# Substitutions in a nanobody against a HEAT repeat domain-containing protein

Target, a HEAT repeat domain-containing protein from unclassified Bacillota (possibly one domain): MEHSFSPEQLRRILGSAEGRQLLALLASGGGERLRQAADAAKQGDHARAMELLRPVLNTEQAQALLRKLNG

Starting nanobody, numbered sequentially: EVQLQASGGGFVQPGGSLRLSCAASGAVGLILFMGWFRQAPGKEREFVSAIFALLPGIHYYADSVKGRFTISRDNSKNTVYLQMNSLRAEDTATYYCAWLIYDSDDGPPEYWGQGTQVTVSS

Modelled complex:
């Protein structure tokens, strides 16, 4: 059993559709990358967590969403 | 478990400023977003501002507060701030901090602090 993100939770926190799309992108591939990053962060290895997420954050899709959110 | 503590509210005249703080305690997983919401009596809770925590400089603001409010974080601590300038009566509300934290073995990913009251009145 797992709890997952919902559009309503994301919208209330982020206030935008672009935020929802970005979170969905980070959770792509069934959420394994995101889960591994969370495990690293809980162990205090924030550098490892960032390295796991960097490939998704560096995509054109993620960068476009980040530009739209940065207003 | 993660607990959020919001503070810094108060009573201020129109045009004044306040700075809100929200600190997290406990073992924190991957912080994705840190944000502020507000709720005035009889109205629905509304988004105010947020930071995307995985990259520096990615900030979001509701149109009603752009140019007046600034969100920031302490890079060395789990703390987010909301600097509120040029306050107006319509900014009167209870302000809540809310963080989106991903934890692979835990419940719902969002955490809410208790509200802090901001009252802007002449």
């Amino acid at each position: 059993m797992e709890h997952s993100f919902s559009p309503e939770q994301l919208r209330r926190i982020l206030g935008s559709a672009e935020g929802r799309q970005l979170l969905a992108l980070l959770a792509s591939g069934g959420g394994e990358r995101l889960r591994q990053a969370a495990d690293a962060a809980k162990q205090g290895d924030h550098a490892r967590a960032m390295e796991l997420l960097r490939p998704v954050l560096n995509t054109e899709q993620a960068q476009a969403l980040l530009r739209k959110l940065n207003g | 478990e993660v607990q959020l503590q919001a503070s810094g509210g108060g009573f201020v005249q129109p045009g004044g400023s306040l700075r809100l703080s929200c600190a997290a305690s406990g073992a924190v997983g991957l912080i994705l977003f840190m944000g502020w919401f507000r709720q005035a009596p009889g109205k629905e809770r509304e988004f105010v501002s947020a930071i995307f925590a995985l990259l520096p400089g990615i900030h979001y603001y509701a149109d009603s507060v752009k140019g007046r409010f600034t969100i920031s974080r302490d890079n060395s601590k789990n703390t987010v701030y909301l600097q509120m300038n040029s306050l107006r009566a319509e900014d009167t509300a209870t302000y809540y901090c809310a963080w989106l934290i991903y934890d692979s073995d835990d419940g719902p990913p969002e955490y809410w602090g208790q509200g802090t009251q901001v009252t802007v009145s002449s």

All structures and outcomes here come from computational prediction, not from laboratory measurement.

## p.Gly29Asn, p.Tyr102Ser and p.Asp105Leu

This variant is strongly disfavored by the calculation, which finds no reliable binding pose. In the starting design, CDR3 residue Tyr102 rests against the target's Leu34, Arg35 and Ala38, a surface that serine is probably too small to cover. The binder's Gly29 only grazes the target and Asp105 makes no lasting contact, but either change could contribute.

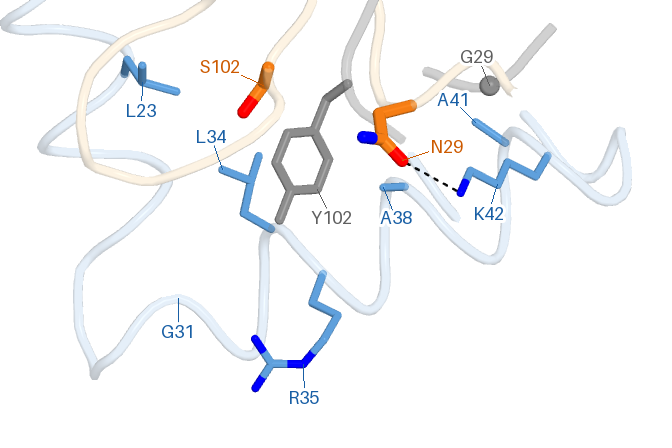
Binder substitutions p.Tyr102Ser and p.Gly29Asn near the target's Leu34, Arg35, Ala38 and Ala41, with old side chains gray, new ones orange and target residues blue. Throughout, dashed lines are the polar contacts of just the one model drawn; the discussion ignores those that don't recur across predictions.

## p.Ala50Tyr, p.Leu55Arg and p.Ser104Asp

Predicted binding is improved, and this variant becomes the baseline. In CDR2, Ala50 hardly reaches the target's Ile13, whereas Tyr50 lies against Leu14 and Leu69 and hydrogen-bonds to Ser16. Arg55, like the leucine before it, makes only glancing contact. Asp104 in CDR3 settles against the target's Arg35, though close to the like-charged Asp39. The added aromatic surface plausibly helps, but no substitution is tested alone.

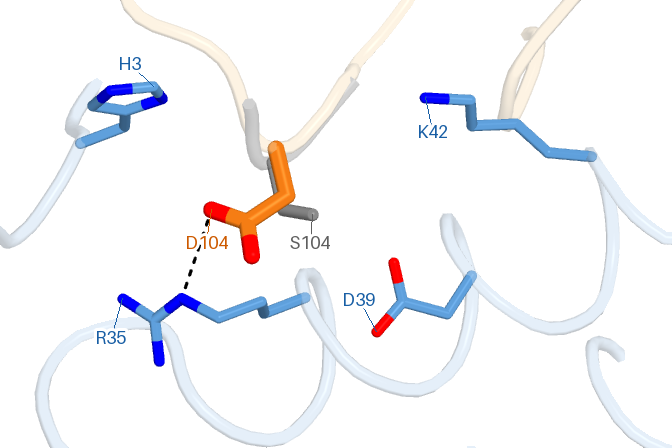
Binder substitution p.Ser104Asp with the target's Arg35, Asp39 and Lys42.

## p.Phe52His, p.Leu54Ile and p.Asp103Asn

Predicted binding is much weaker, with no dependable pose. In the baseline, CDR2 residue Phe52 sits among the target's Leu22, Leu26, Leu57 and Leu66, a nonpolar setting that probably suits histidine poorly. Isoleucine reshapes the side chain that meets the target's Met50 and Leu53, and asparagine removes the charge behind Asp103's salt bridge to target Lys42. Any of these could matter.

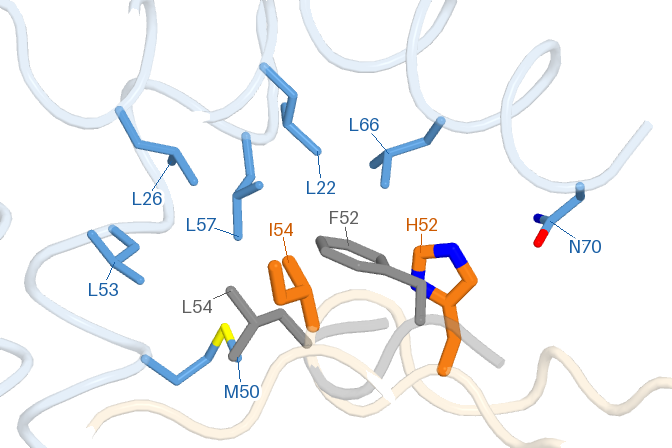
Binder substitutions p.Phe52His and p.Leu54Ile amid the target's Leu22, Met50, Leu53, Leu57 and Leu66.

## p.Ile31Pro

The calculation strongly favors this CDR1 substitution, which joins the baseline. Neither isoleucine nor proline holds a contact with the target, so local contacts do not explain the gain. Proline restricts the backbone and may set the loop in a more useful shape. The pose shifts: binder Phe33 gains the target's Leu10, the backbone of binder Asn75 hydrogen-bonds to His46, and binder Asp104 leaves Asp39. Binder Glu44, however, now approaches the target's like-charged Glu8.

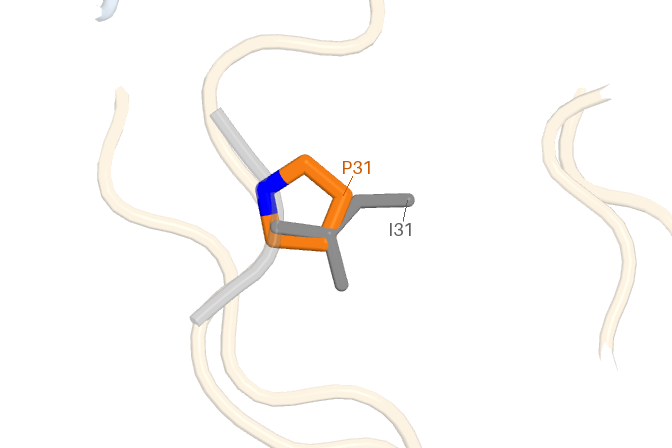
Binder substitution p.Ile31Pro, with no target residue near enough to draw.

## p.Phe52Met

With methionine here, predicted binding is sharply reduced. Phe52 spans the target's Leu22, Leu57 and Leu66, while Met52 retains only Leu66. Binder Leu54 picks up Leu57, but Phe33 and Ala98 both lose the target's Leu10. Hydrophobicity alone seems insufficient: a broad, rigid ring apparently fills this site better than a flexible chain.

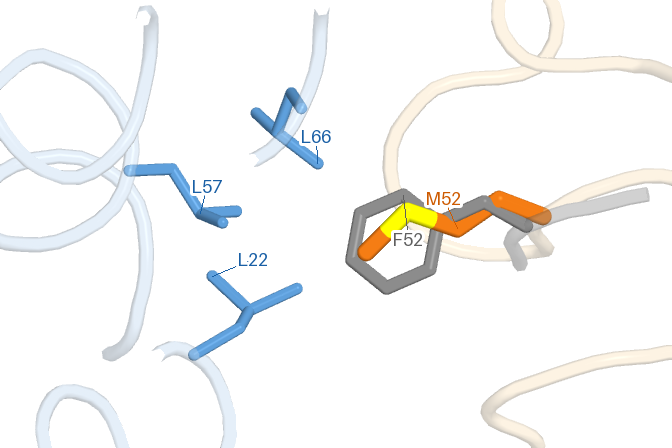
Binder substitution p.Phe52Met with the target's Leu22, Leu57 and Leu66.

## p.Phe33Glu, p.Leu54Arg and p.Tyr102Arg

The calculation heavily disfavors this variant and cannot place it with confidence. In the baseline, Phe33 covers the target's Leu10 and Ile13, Leu54 covers Leu26, Met50 and Leu53, and Tyr102 covers Leu34, Arg35 and Ala38. Each substitution brings charge to a largely nonpolar patch, where shedding water is likely costly.

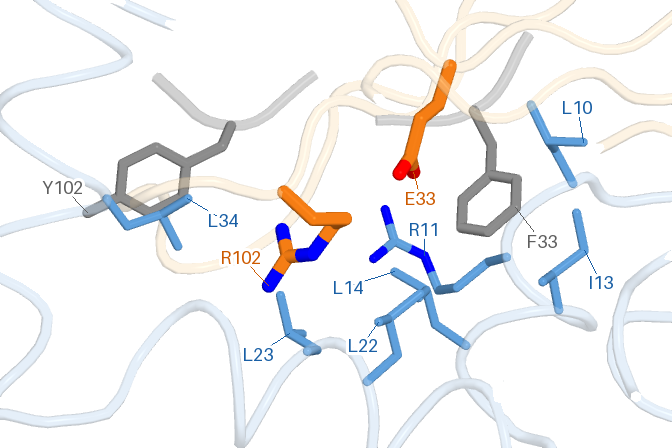
Binder substitutions p.Tyr102Arg and p.Phe33Glu, laid onto the baseline pose near the target's Leu10, Ile13 and Leu34.

## p.Arg55Tyr, p.Ile58Leu and p.Asp104Ser

Predicted binding is far weaker, and no convincing pose emerges. By now Arg55 hydrogen-bonds to the target's Asn58 and the backbone of Leu57, an arrangement tyrosine is unlikely to reproduce. Its CDR2 neighbor Ile58 leans on the target's Leu66 and Asn70, while Asp104 only brushes Arg35. The CDR2 changes are the likelier causes, though neither is isolated.

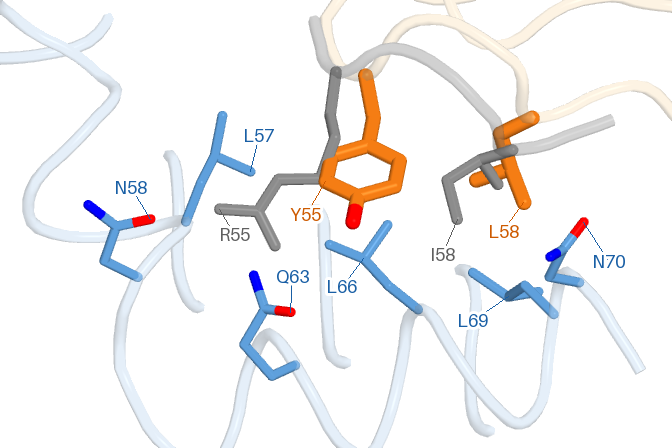
Binder substitutions p.Arg55Tyr and p.Ile58Leu with the target's Leu57, Asn58, Leu66 and Asn70.

## p.Tyr50Trp and p.Asp105Ser

This pair is favored by the calculation and is carried forward. Tyr50 contacts the target's Ile13 and hydrogen-bonds to the backbone of Leu69. Trp50 gives up that bond but lies against Leu10, Ile13 and Leu69 together, suggesting that wider nonpolar coverage is worth more. Binder position 105 has no stable contact before or after, although an indirect effect remains possible.

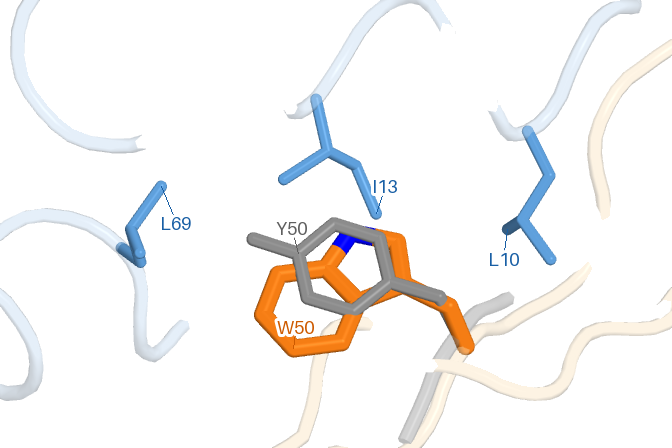
Binder substitution p.Tyr50Trp with the target's Leu10, Ile13 and Leu69.

## p.Leu32Ile, p.Leu54Thr and p.Trp99Thr

Here predicted binding is greatly reduced, leaving no trustworthy pose. Threonine is shorter and more polar than Leu54, and probably cannot fill its place against the target's Leu26, Met50 and Leu53. Leu32 in CDR1 and Trp99 in CDR3 only skim the target's Leu23 and Leu10, respectively, but may support the loops.

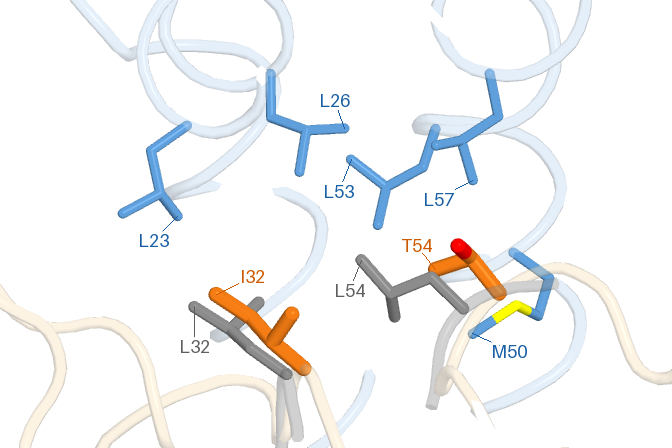
Binder substitutions p.Leu54Thr and p.Leu32Ile near the target's Leu23, Leu26, Met50 and Leu53.

## p.Leu100Phe and p.Pro109Tyr

These CDR3 substitutions are strongly disfavored by the calculation. Leu100 nestles against the target's Leu10, Arg11 and Leu14, whereas Phe100 meets Phe5 and Ile13 in a shifted pose. Tyr109 loses proline's light touch on Arg11. Binder Phe33 and Phe37 both leave Leu10, and a new salt bridge from binder Asp104 to Lys42 apparently fails to compensate.

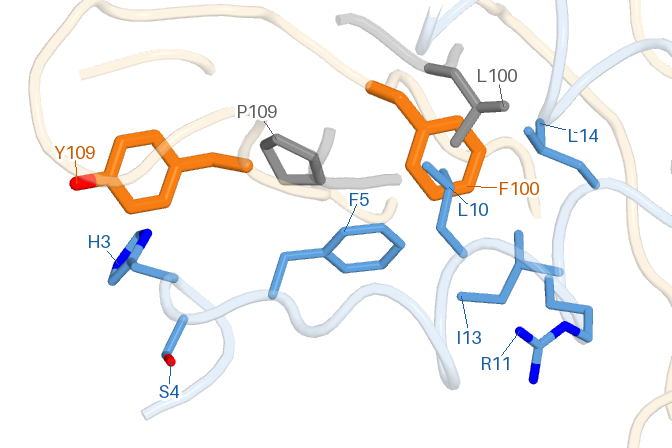
Binder substitutions p.Leu100Phe and p.Pro109Tyr with the target's Phe5, Leu10, Arg11, Ile13 and Leu14.

## p.Pro109Val

Valine at this position makes predicted binding much weaker. A faint contact with the target's Arg11 gives way to an equally faint one with His3, which explains little. The pose moves, however, and binder Phe33 trades Leu10 and Ile13 for Leu14. Together with the tyrosine variant, this suggests that Pro109 matters by shaping CDR3.

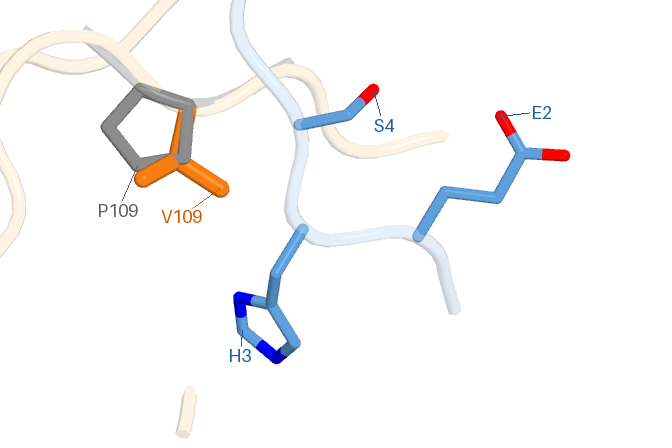
Binder substitution p.Pro109Val near the target's Glu2, His3 and Ser4, with the old binder laid onto the new pose.

## p.Gly29Trp

Predicted binding is markedly reduced. Gly29 in CDR1 sits just off the target's Ala38, Ala41 and Lys42, and tryptophan makes firmer contact with the latter two. Yet the binder shifts, Phe33 losing the target's Leu10 and Ile13 and framework Phe37 losing Glu8. The local gain seems to cost the wider fit.

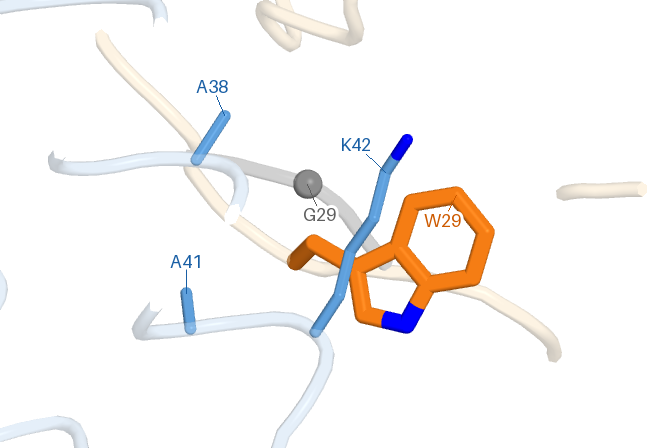
Binder substitution p.Gly29Trp with the target's Ala38, Ala41 and Lys42.

## p.Trp50Ala and p.Arg55Gly

The calculation strongly disfavors this pair and settles on no clear pose. Alanine removes the ring covering the target's Leu10, Ile13 and Leu69, and glycine removes the side chain bonded to Asn58. The starting design docks with Ala50, so the missing ring may not be the whole explanation.

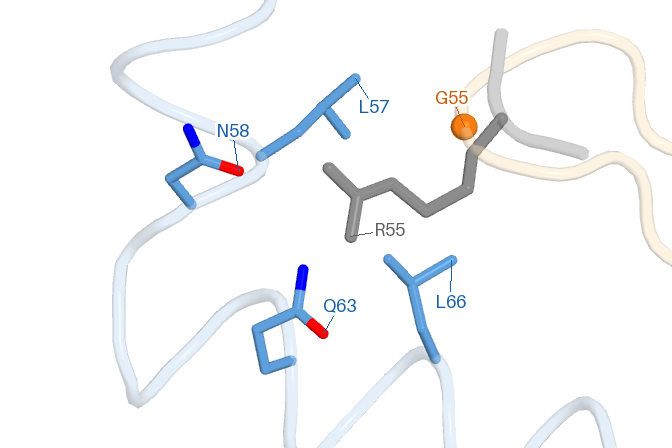
Binder substitution p.Arg55Gly with the target's Leu57, Asn58, Gln63 and Leu66.

## p.Gly29Phe

With phenylalanine, predicted binding is far weaker than the baseline's. Like tryptophan, it presses on the target's Ala41 and Lys42, which glycine only grazes, and the altered pose again takes binder Phe33 off Leu10 and Ile13. The site may lack room for a ring, or the loop may need glycine's backbone freedom.

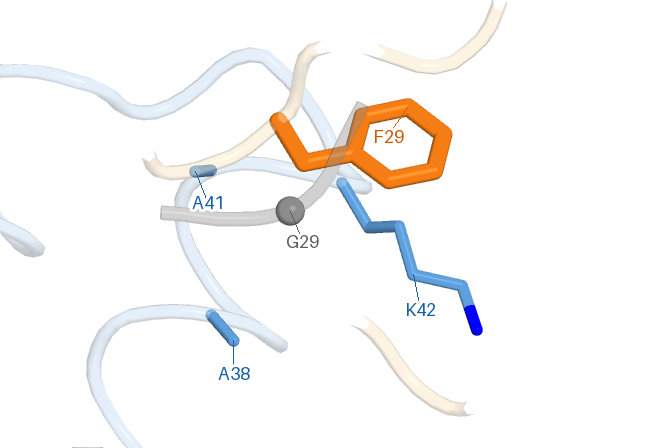
Binder substitution p.Gly29Phe with the target's Ala38, Ala41 and Lys42.

## p.Phe33Tyr and p.Met34Leu

This CDR1 variant is heavily disfavored by the calculation. Phe33 rests on the target's Leu10 and Ile13, but Tyr33 moves to Leu14, Gly19 and Leu23, hydrogen-bonding to the Gly19 backbone. Binder Leu34 loses methionine's slight contact with Leu10, and Trp50 also leaves Leu10 and Ile13. The added hydroxyl may drive the shift, though the two substitutions cannot be separated.

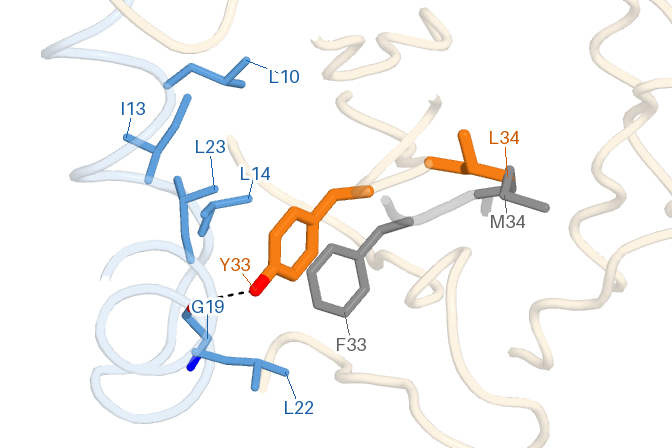
Binder substitutions p.Phe33Tyr and p.Met34Leu with the target's Leu10, Ile13, Leu14, Gly19 and Leu23.

## p.Leu54Tyr

Predicted binding is substantially reduced. Tyrosine keeps leucine's contacts with the target's Met50 and Leu53 but misses Leu26. The pose changes, pulling binder Phe33 and Trp50 from Leu10. This site appears to prefer leucine's size and shape, consistent with the isoleucine, arginine and threonine variants, although those carry other changes.

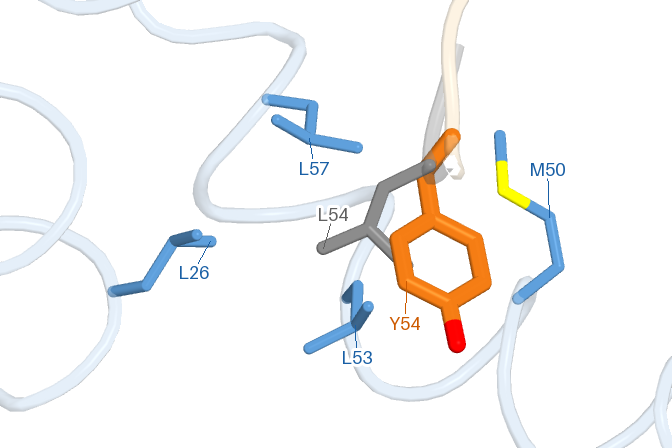
Binder substitution p.Leu54Tyr with the target's Leu26, Met50, Leu53 and Leu57.

## The resulting design

The best design carries p.Ile31Pro, p.Ala50Trp, p.Leu55Arg, p.Ser104Asp and p.Asp105Ser. Its interface is confidently modelled, and its predicted binding is much stronger than the starting nanobody's.

Final sequence: EVQLQASGGGFVQPGGSLRLSCAASGAVGLPLFMGWFRQAPGKEREFVSWIFALRPGIHYYADSVKGRFTISRDNSKNTVYLQMNSLRAEDTATYYCAWLIYDDSDGPPEYWGQGTQVTVSS

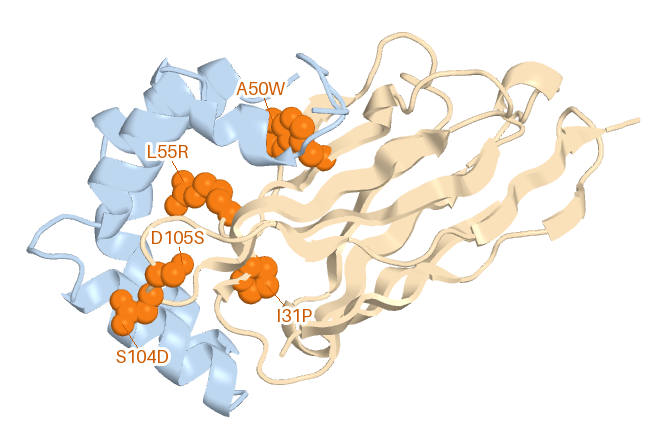
The final complex, with the target pale blue, the binder pale orange and side chains that differ from the start as orange spheres.

## What this target wants from a binder

The predictions favor closely fitted hydrophobic side chains on the target's leucine-rich helices. Target Leu10 is central, contacted by binder Phe33, Phe37, Trp50, Ala98 and Leu100, and several disfavored variants loosen this cluster. Position 50 suits a large aromatic. Position 52 suits phenylalanine against Leu22, Leu57 and Leu66, and position 54 suits leucine against Leu26, Met50 and Leu53. Binder Leu30 and Tyr102 cover the patch around target Ala38.

Polar contacts supplement this core: binder Arg55 with Asn58, the CDR2 backbone with Asn70 and Gly71, and binder Glu110 in a salt bridge with Arg11. The predictions also favor Gly29, Pro31 and Pro109, probably for loop shape.

They argue against rings at binder position 29, methionine at 52, tyrosine at 54 and, less certainly, charged or polar replacements in the nonpolar core. A new local contact is a poor trade when it displaces the rest of the interface.